# A helical minibinder against proteasome assembly chaperone 4

The target, proteasome assembly chaperone 4 from Ditrysia: METGKPQVTSSRKDITYKPSAWSVHQFEIWSGELLCKAVALRVDGALLLWVGSGGAPELSEVALGMPGAGRAALATTLVGADGAATALARRLSAALARPVYVCSGLVFDRFTMPLVESGLITEIKSRPECF

The starting design, a 70-residue minibinder: MSAEELLRFLEAAEELLREGGPEAQELLSPENAPVVVSTMIEVIRRNPDASAEELAEEAFRELKRRILGQ

The two are predicted to dock like this:
Amino acid sequence: METGKPQVTSSRKDITYKPSAWSVHQFEIWSGELLCKAVALRVDGALLLWVGSGGAPELSEVALGMPGAGRAALATTLVGADGAATALARRLSAALARPVYVCSGLVFDRFTMPLVESGLITEIKSRPECF
Amino acid sequence: MSAEELLRFLEAAEELLREGGPEAQELLSPENAPVVVSTMIEVIRRNPDASAEELAEEAFRELKRRILGQ
């Protein structure tokens, strides 16, 4: 019969490291042509995702997705219409299991939205540390 | 706002957080993340003509007020 050893830690060393929780990742989504520019700000505990054309100066839609149990997520519209940014926030929050703010200066239609989402998922898979 | 302006804002805000020492670094704790992100969004929306540096200064001031009580 075998037993494991208890582990004992040493005392009184002050650990003062406060790592930067911010990670900023700029990327573009293409489908034959540029669909959008994106900026992901990862902070500890949340993600801000901004998508826009590069020439659009406004945040016309803002939404927040919150993860639930399993793959469930909820989303709420904070600014603008209950539309593409809200749907994207819900799906990304489910996929990443964290709160996600989506800020958009684009008008997404039903043909462009799936392409943008596919590009986002591809980037998340290739650079997961940025999300 | 353009992607470049957003990046400049985020860089300026990060510099202010880094320069603010241990107190400012507390703003980055996970418990504060929703307030940090929502405050940044609010500041950008309410100041459409502000420069990236002005936005960062306003966001930092507001975060200190909301989270640190300053």
């Amino acid at each position: 019969m075998e037993t494991g050893k208890p582990q004992v830690t040493s005392s009184r060393k002050d650990i003062t490291y406060k790592p930067s929780a911010w990670s900023v990742h700029q990327f573009e989504i293409w489908s034959g042509e540029l669909l959008c520019k994106a900026v992901a700000l990862r902070v500890d505990g949340a993600l801000l995702l901004w998508v826009g054309s590069g020439g659009a100066p406004e945040l016309s839609e803002v939404a927040l997705g919150m993860p639930g149990a399993g793959r469930a997520a909820l989303a709420t519209t904070l600014v603008g219409a209950d539309g593409a940014a809200t749907a994207l926030a819900r799906r990304l929050s489910a996929a990443l299991a964290r709160p996600v703010y989506v800020c958009s200066g684009l008008v997404f239609d039903r043909f462009t939205m799936p392409l943008v989402e596919s590009g986002l998922i591809t980037e998340i898979k290739s650079r997961p540390e940025c999300f | 706002m353009s992607a470049e302006e957003l990046l400049r804002f985020l860089e300026a805000a990060e510099e202010l957080l880094r320069e603010g020492g241990p107190e400012a670094q507390e703003l980055l704790s996970p418990e504060n993340a929703p307030v940090v992100v929502s405050t940044m969004i609010e500041v950008i929306r309410r100041n459409p003509d502000a420069s990236a540096e002005e936005l960062a200064e306003e966001a930092f001031r507001e975060l200190k007020r909301r989270i640190l009580g300053q």

The target site combined strands and loops. The strands carried nonpolar and aromatic side chains, including V39, L41, L48, W50 and Y101, along with the charged K37. The loops supplied P19, S20, W22, D44 and L59, among others. All structures and binding outcomes described here were computed, and none was measured in an assay.

## Binder helices 1 and 3

The first mutant, E14N+I44R, was a poorer predicted binder than the starting design. It removed a negative charge from helix 1 and added a positive one to helix 3. Neither design could be placed reliably on the target, so contacts offered no explanation.

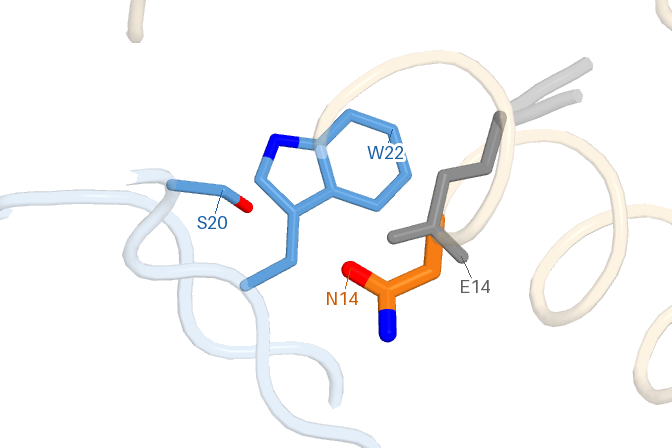
E14N beside target S20 and W22, with the old side chain in gray, the new one in orange and target residues in blue. In every panel, a dashed line is a polar contact in that particular model; the text goes by what most predictions agree on, which may be fewer bonds.

L6F+A33N was predicted to bind far better and became the running best. A defined complex emerged, with F6 on helix 1 resting against target V39, L48 and W50, and N33 on helix 3 hydrogen bonding to the backbone of target D44. A broad aromatic ring plausibly suited the nonpolar strand surface, while the amide offered a bond that an alanine side chain cannot make. Their separate contributions were unknown.

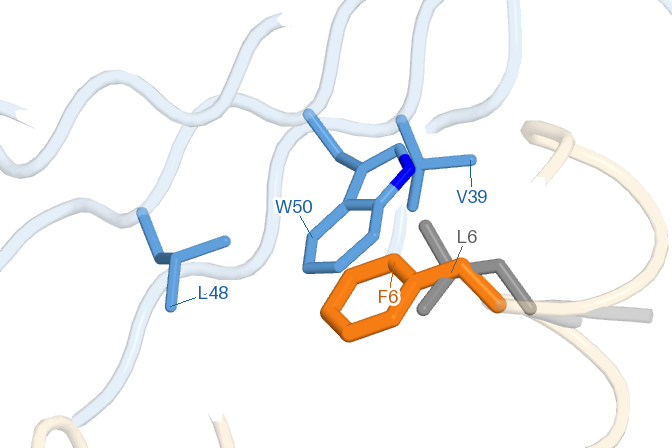
L6F with target V39, L48 and W50.

N33G+I44L greatly underperformed the running best in silico. These helix 3 mutations removed the amide that reached target D44 and reshaped a side chain that had touched target W50, and the binder's placement became uncertain. Glycine may also have loosened the helix.

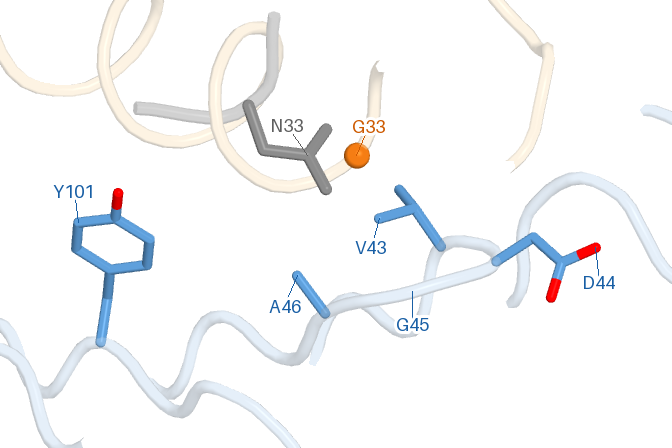
N33G with target V43, D44, G45, A46 and Y101.

## Helices 1 and 2 along the strands and the W22 loop

F6I+L10S was computed to be highly unfavorable. Binder F6 had covered target V39, L48 and W50, while L10 had met target W22, V24 and L41. The mutant had no dependable binding mode, probably because losing the ring and introducing a small polar serine stripped nonpolar surface from helix 1.

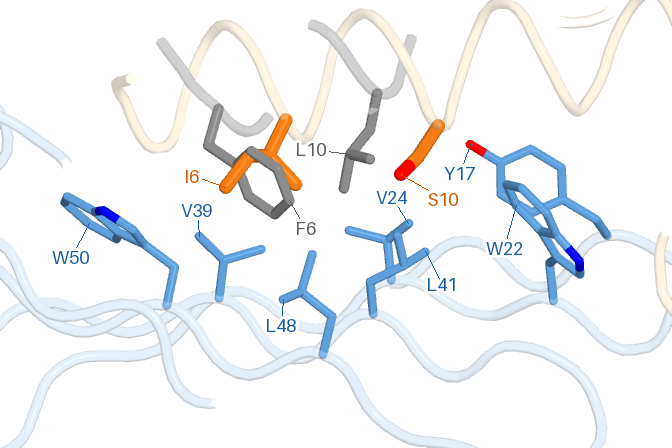
F6I+L10S with target W22, V24, V39, L41, L48 and W50.

With A13R+R18E, the design was predicted to bind far worse. On helix 1, A13 had lain against target W22 and R18 against target P19. No clear pose remained. Arginine may have been too bulky for the space beside the tryptophan, although the charge reversal at position 18 could also have mattered.

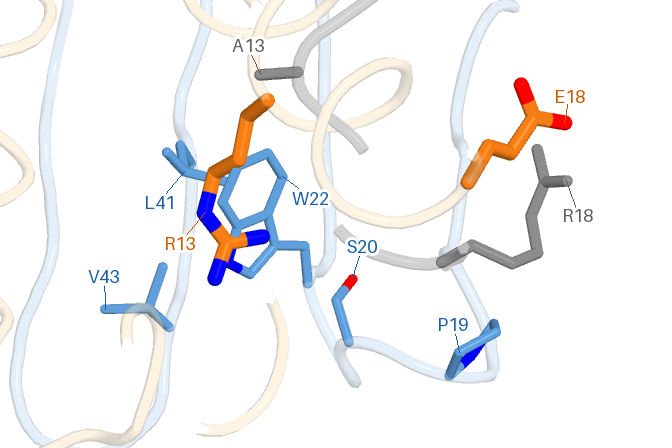
A13R+R18E laid onto the earlier design's pose, near target P19, S20 and W22.

L10Y+L28V made a much poorer predicted binder. Both leucines had touched target W22, with L28 reaching from helix 2 and also meeting target S20. The mutant could not be positioned with confidence. Tyrosine may have crowded the nonpolar site around position 10, and the shorter valine may have fallen short of the loop.

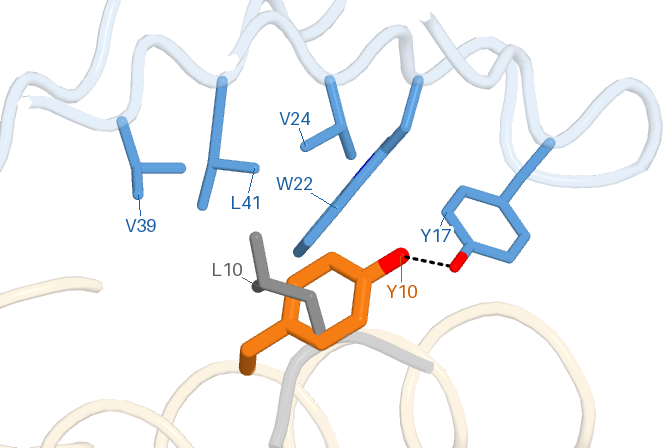
L10Y with target Y17, W22, V24, V39 and L41.

A3L+L17A underperformed by a wide margin in silico. L3 extended alanine's contact with target K37 to V39 and W50, but A17 lost leucine's hold on target W22. Elsewhere, binder E14 and Q25 gained contacts with target S20 and P19, while binder L10 and I44 lost target V24 and W50. The gains apparently did not offset the lost packing.

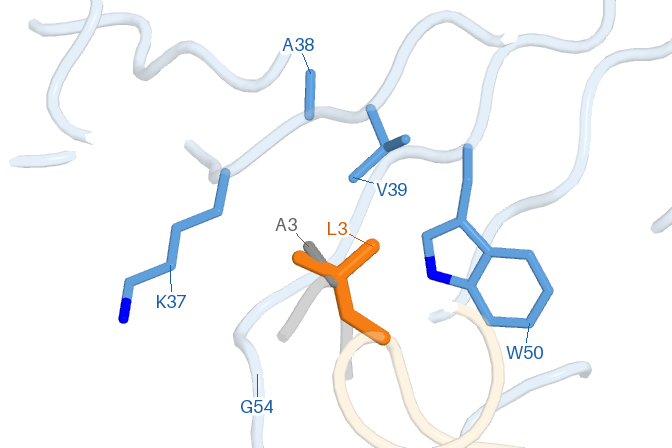
A3L with target K37, V39 and W50.

## Helix 3 and the N-terminal end of helix 1

M40L+R45L outperformed the running best in silico and replaced it. On helix 3, M40 had only grazed target L48, whereas L40 settled against target W22. L45 stayed against target L59, giving up arginine's hydrogen bond to that backbone and its contact with target V79. Binder A3 took over contact with target W50 from M1 and I44, and binder E14 gained a hydrogen bond to target S20. Nonpolar, helix-favoring leucine may have suited either site or both.

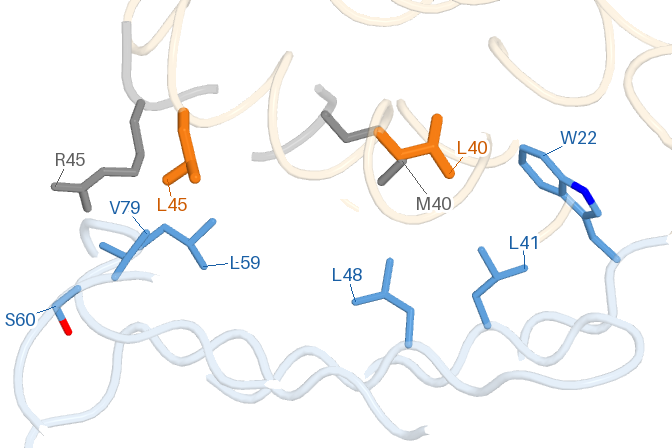
M40L+R45L with target W22, L48, L59 and V79.

E4R+N33G was predicted to bind much worse. Reversing the charge at binder position 4 broke a salt bridge with target K37. G33 only skimmed target V43 and D44, without asparagine's backbone hydrogen bond. Binder A3 and L45 also lost target K37 and L59, and new contacts from binder V36 and V37 apparently could not compensate.

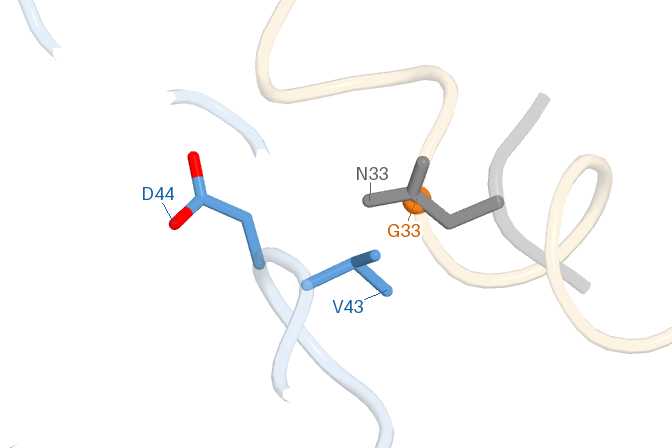
N33G with target V43 and D44.

A3E+L45R was computed to be unfavorable. E3 formed a hydrogen bond to target Q26 and a salt bridge with target K37, but binder E4 lost its own bridge to that lysine, so one ion pair merely replaced another. R45 touched target V79 instead of L59. The extra contacts at position 3 seemingly did not outweigh these losses.

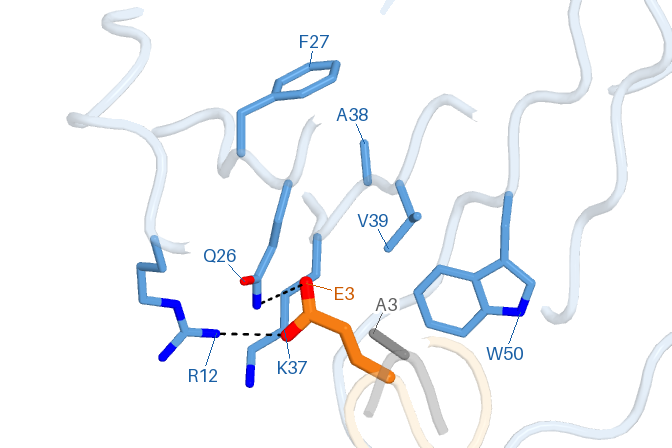
A3E with target Q26, K37, V39 and W50.

E4R+L40G gave a far poorer predicted binder. Neither new residue kept a stable target contact, so the salt bridge to K37 and the leucine's packing against W22 both disappeared. The hydrogen bond from binder E14 to target S20 went too. Both E4R mutants fared badly, consistent with repulsion near the lysine, but each also put a glycine into helix 3.

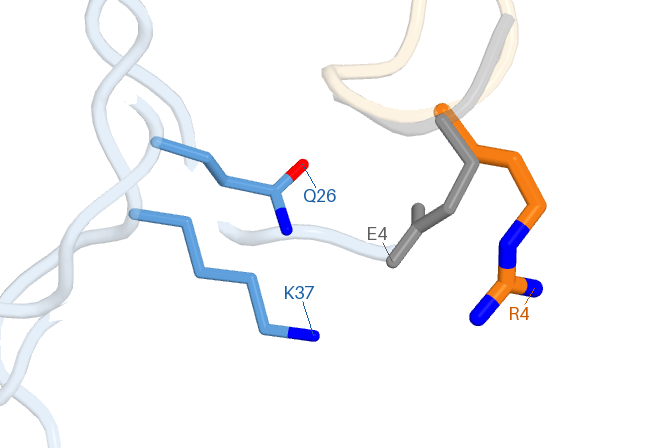
E4R with target Q26 and K37.

## Target Y101 and the loops of the site

V37I+S38E was a better predicted binder and became the running best. On helix 3, I37 met target L48 and Y101 as valine had, perhaps filling the space more fully with its extra carbon. S38 had scarcely reached target Y101, whereas the longer E38 lay against it and formed a hydrogen bond. Either mutation could have produced the gain.

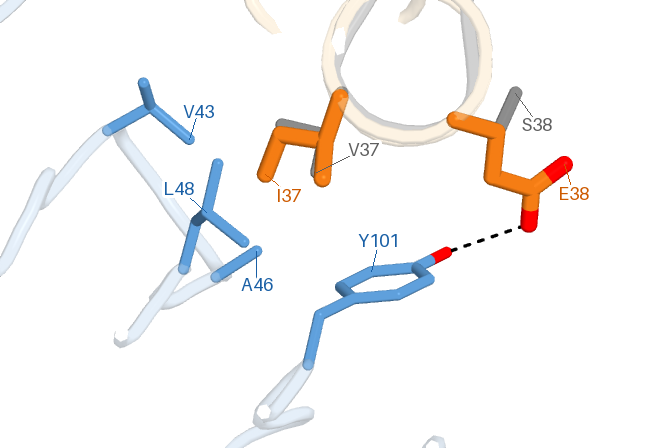
V37I+S38E with target V43, A46, L48 and Y101.

R18K+E38L left predicted binding essentially unchanged and was not carried forward. K18 only brushed target P19 and S20, where arginine had rested on P19. L38 kept contact with target Y101 without the hydrogen bond. Unless the two effects cancelled, that bond seemed dispensable when the side chain still reached the tyrosine.

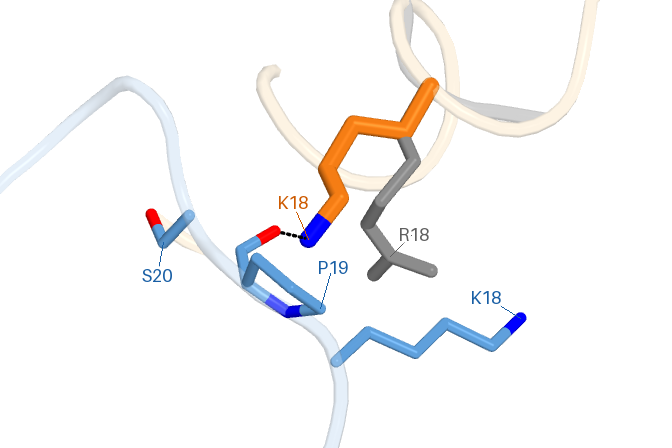
Binder R18K with target K18, P19 and S20.

N33A+L45R underperformed in silico. A33 touched target G45 but lost asparagine's contacts with V43 and the D44 backbone. R45 regained its hydrogen bond to the backbone of target L59 and its contact with V79, yet these did not rescue the mutant. Both returns to arginine had accompanied a decline, though neither was tested alone.

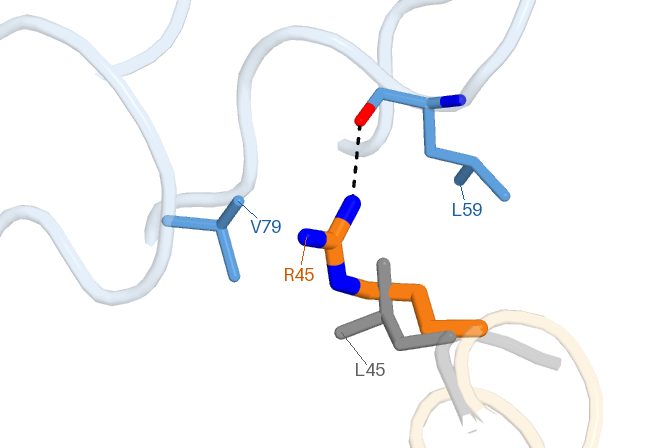
L45R with target L59 and V79.

The helix 3 mutant P34S+I37V was predicted to bind worse. Position 34 stayed in marginal contact with target Y101, and position 37 still met target L48 and Y101, so the contacts did not explain the drop. It fitted a preference for isoleucine, although losing the rigid proline may have contributed.

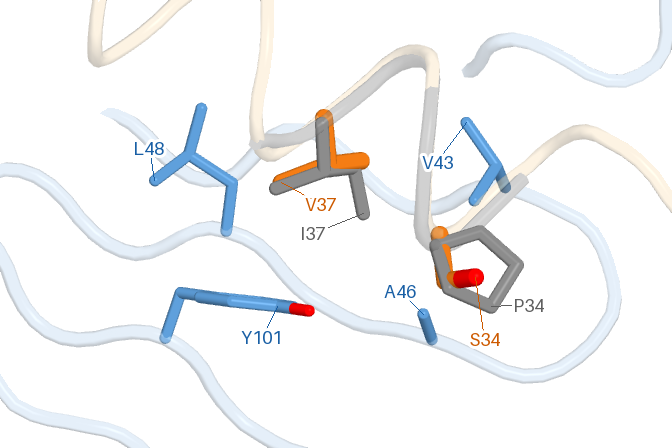
P34S+I37V with target V43, A46, L48 and Y101.

## Helix 1 against the strands

A3K+L10P was computed to be strongly unfavorable. Binder A3 had contacted target K37 and W50, and L10 had contacted target V24 and L41, but the mutant had no reliable placement. Proline probably disrupted helix 1, and the new lysine may have been repelled by target K37.

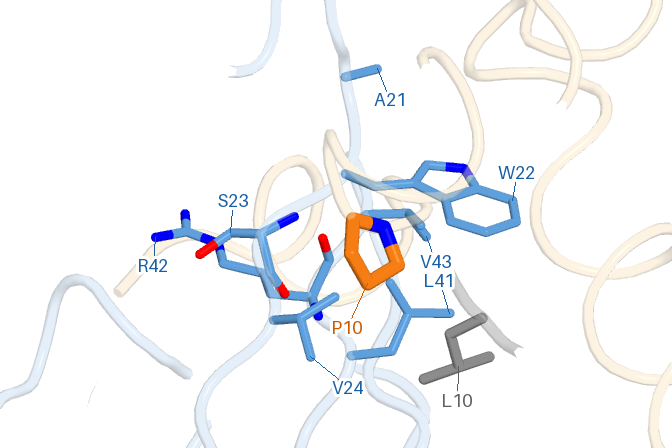
L10P laid onto the earlier design's pose, near target W22, V24 and L41.

## The interface as a whole

The best design overall carried L6F+A33N+V37I+S38E+M40L+R45L. It had a confidently modelled interface and was predicted to bind far better than the start.

Its sequence: MSAEEFLRFLEAAEELLREGGPEAQELLSPENNPVVIETLIEVILRNPDASAEELAEEAFRELKRRILGQ

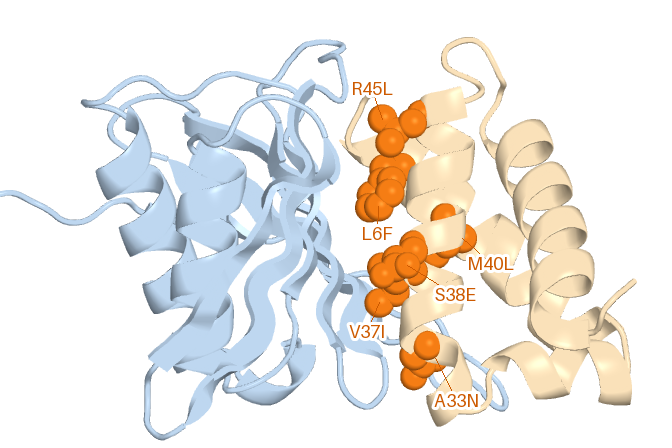
The final complex, with the target in pale blue, the binder in pale orange and side chains that differ from the start as orange spheres.

The predictions favored a nonpolar binder face across the target's strands: aromatic F6 against V39, L48 and W50, leucine at position 10 against V24 and L41, and isoleucines at 37 and 41 against L48 and Y101. Target W22 was surrounded by the binder's small A13 and leucines 17, 28 and 40, while L45 met target L59.

The favored polar residues had specific partners, with acidic E4 pairing with target K37 and N33 bonding to the backbone of target D44. Beside target Y101, position 38 appeared to accept glutamate or leucine. Because mutations came in pairs, these individual preferences remained inferences. The predictions argued against adding glycine or proline at helical contact positions, placing positive charge near target K37, shrinking the leucines around target W22, and putting bulkier or polar residues at binder positions 10 and 13.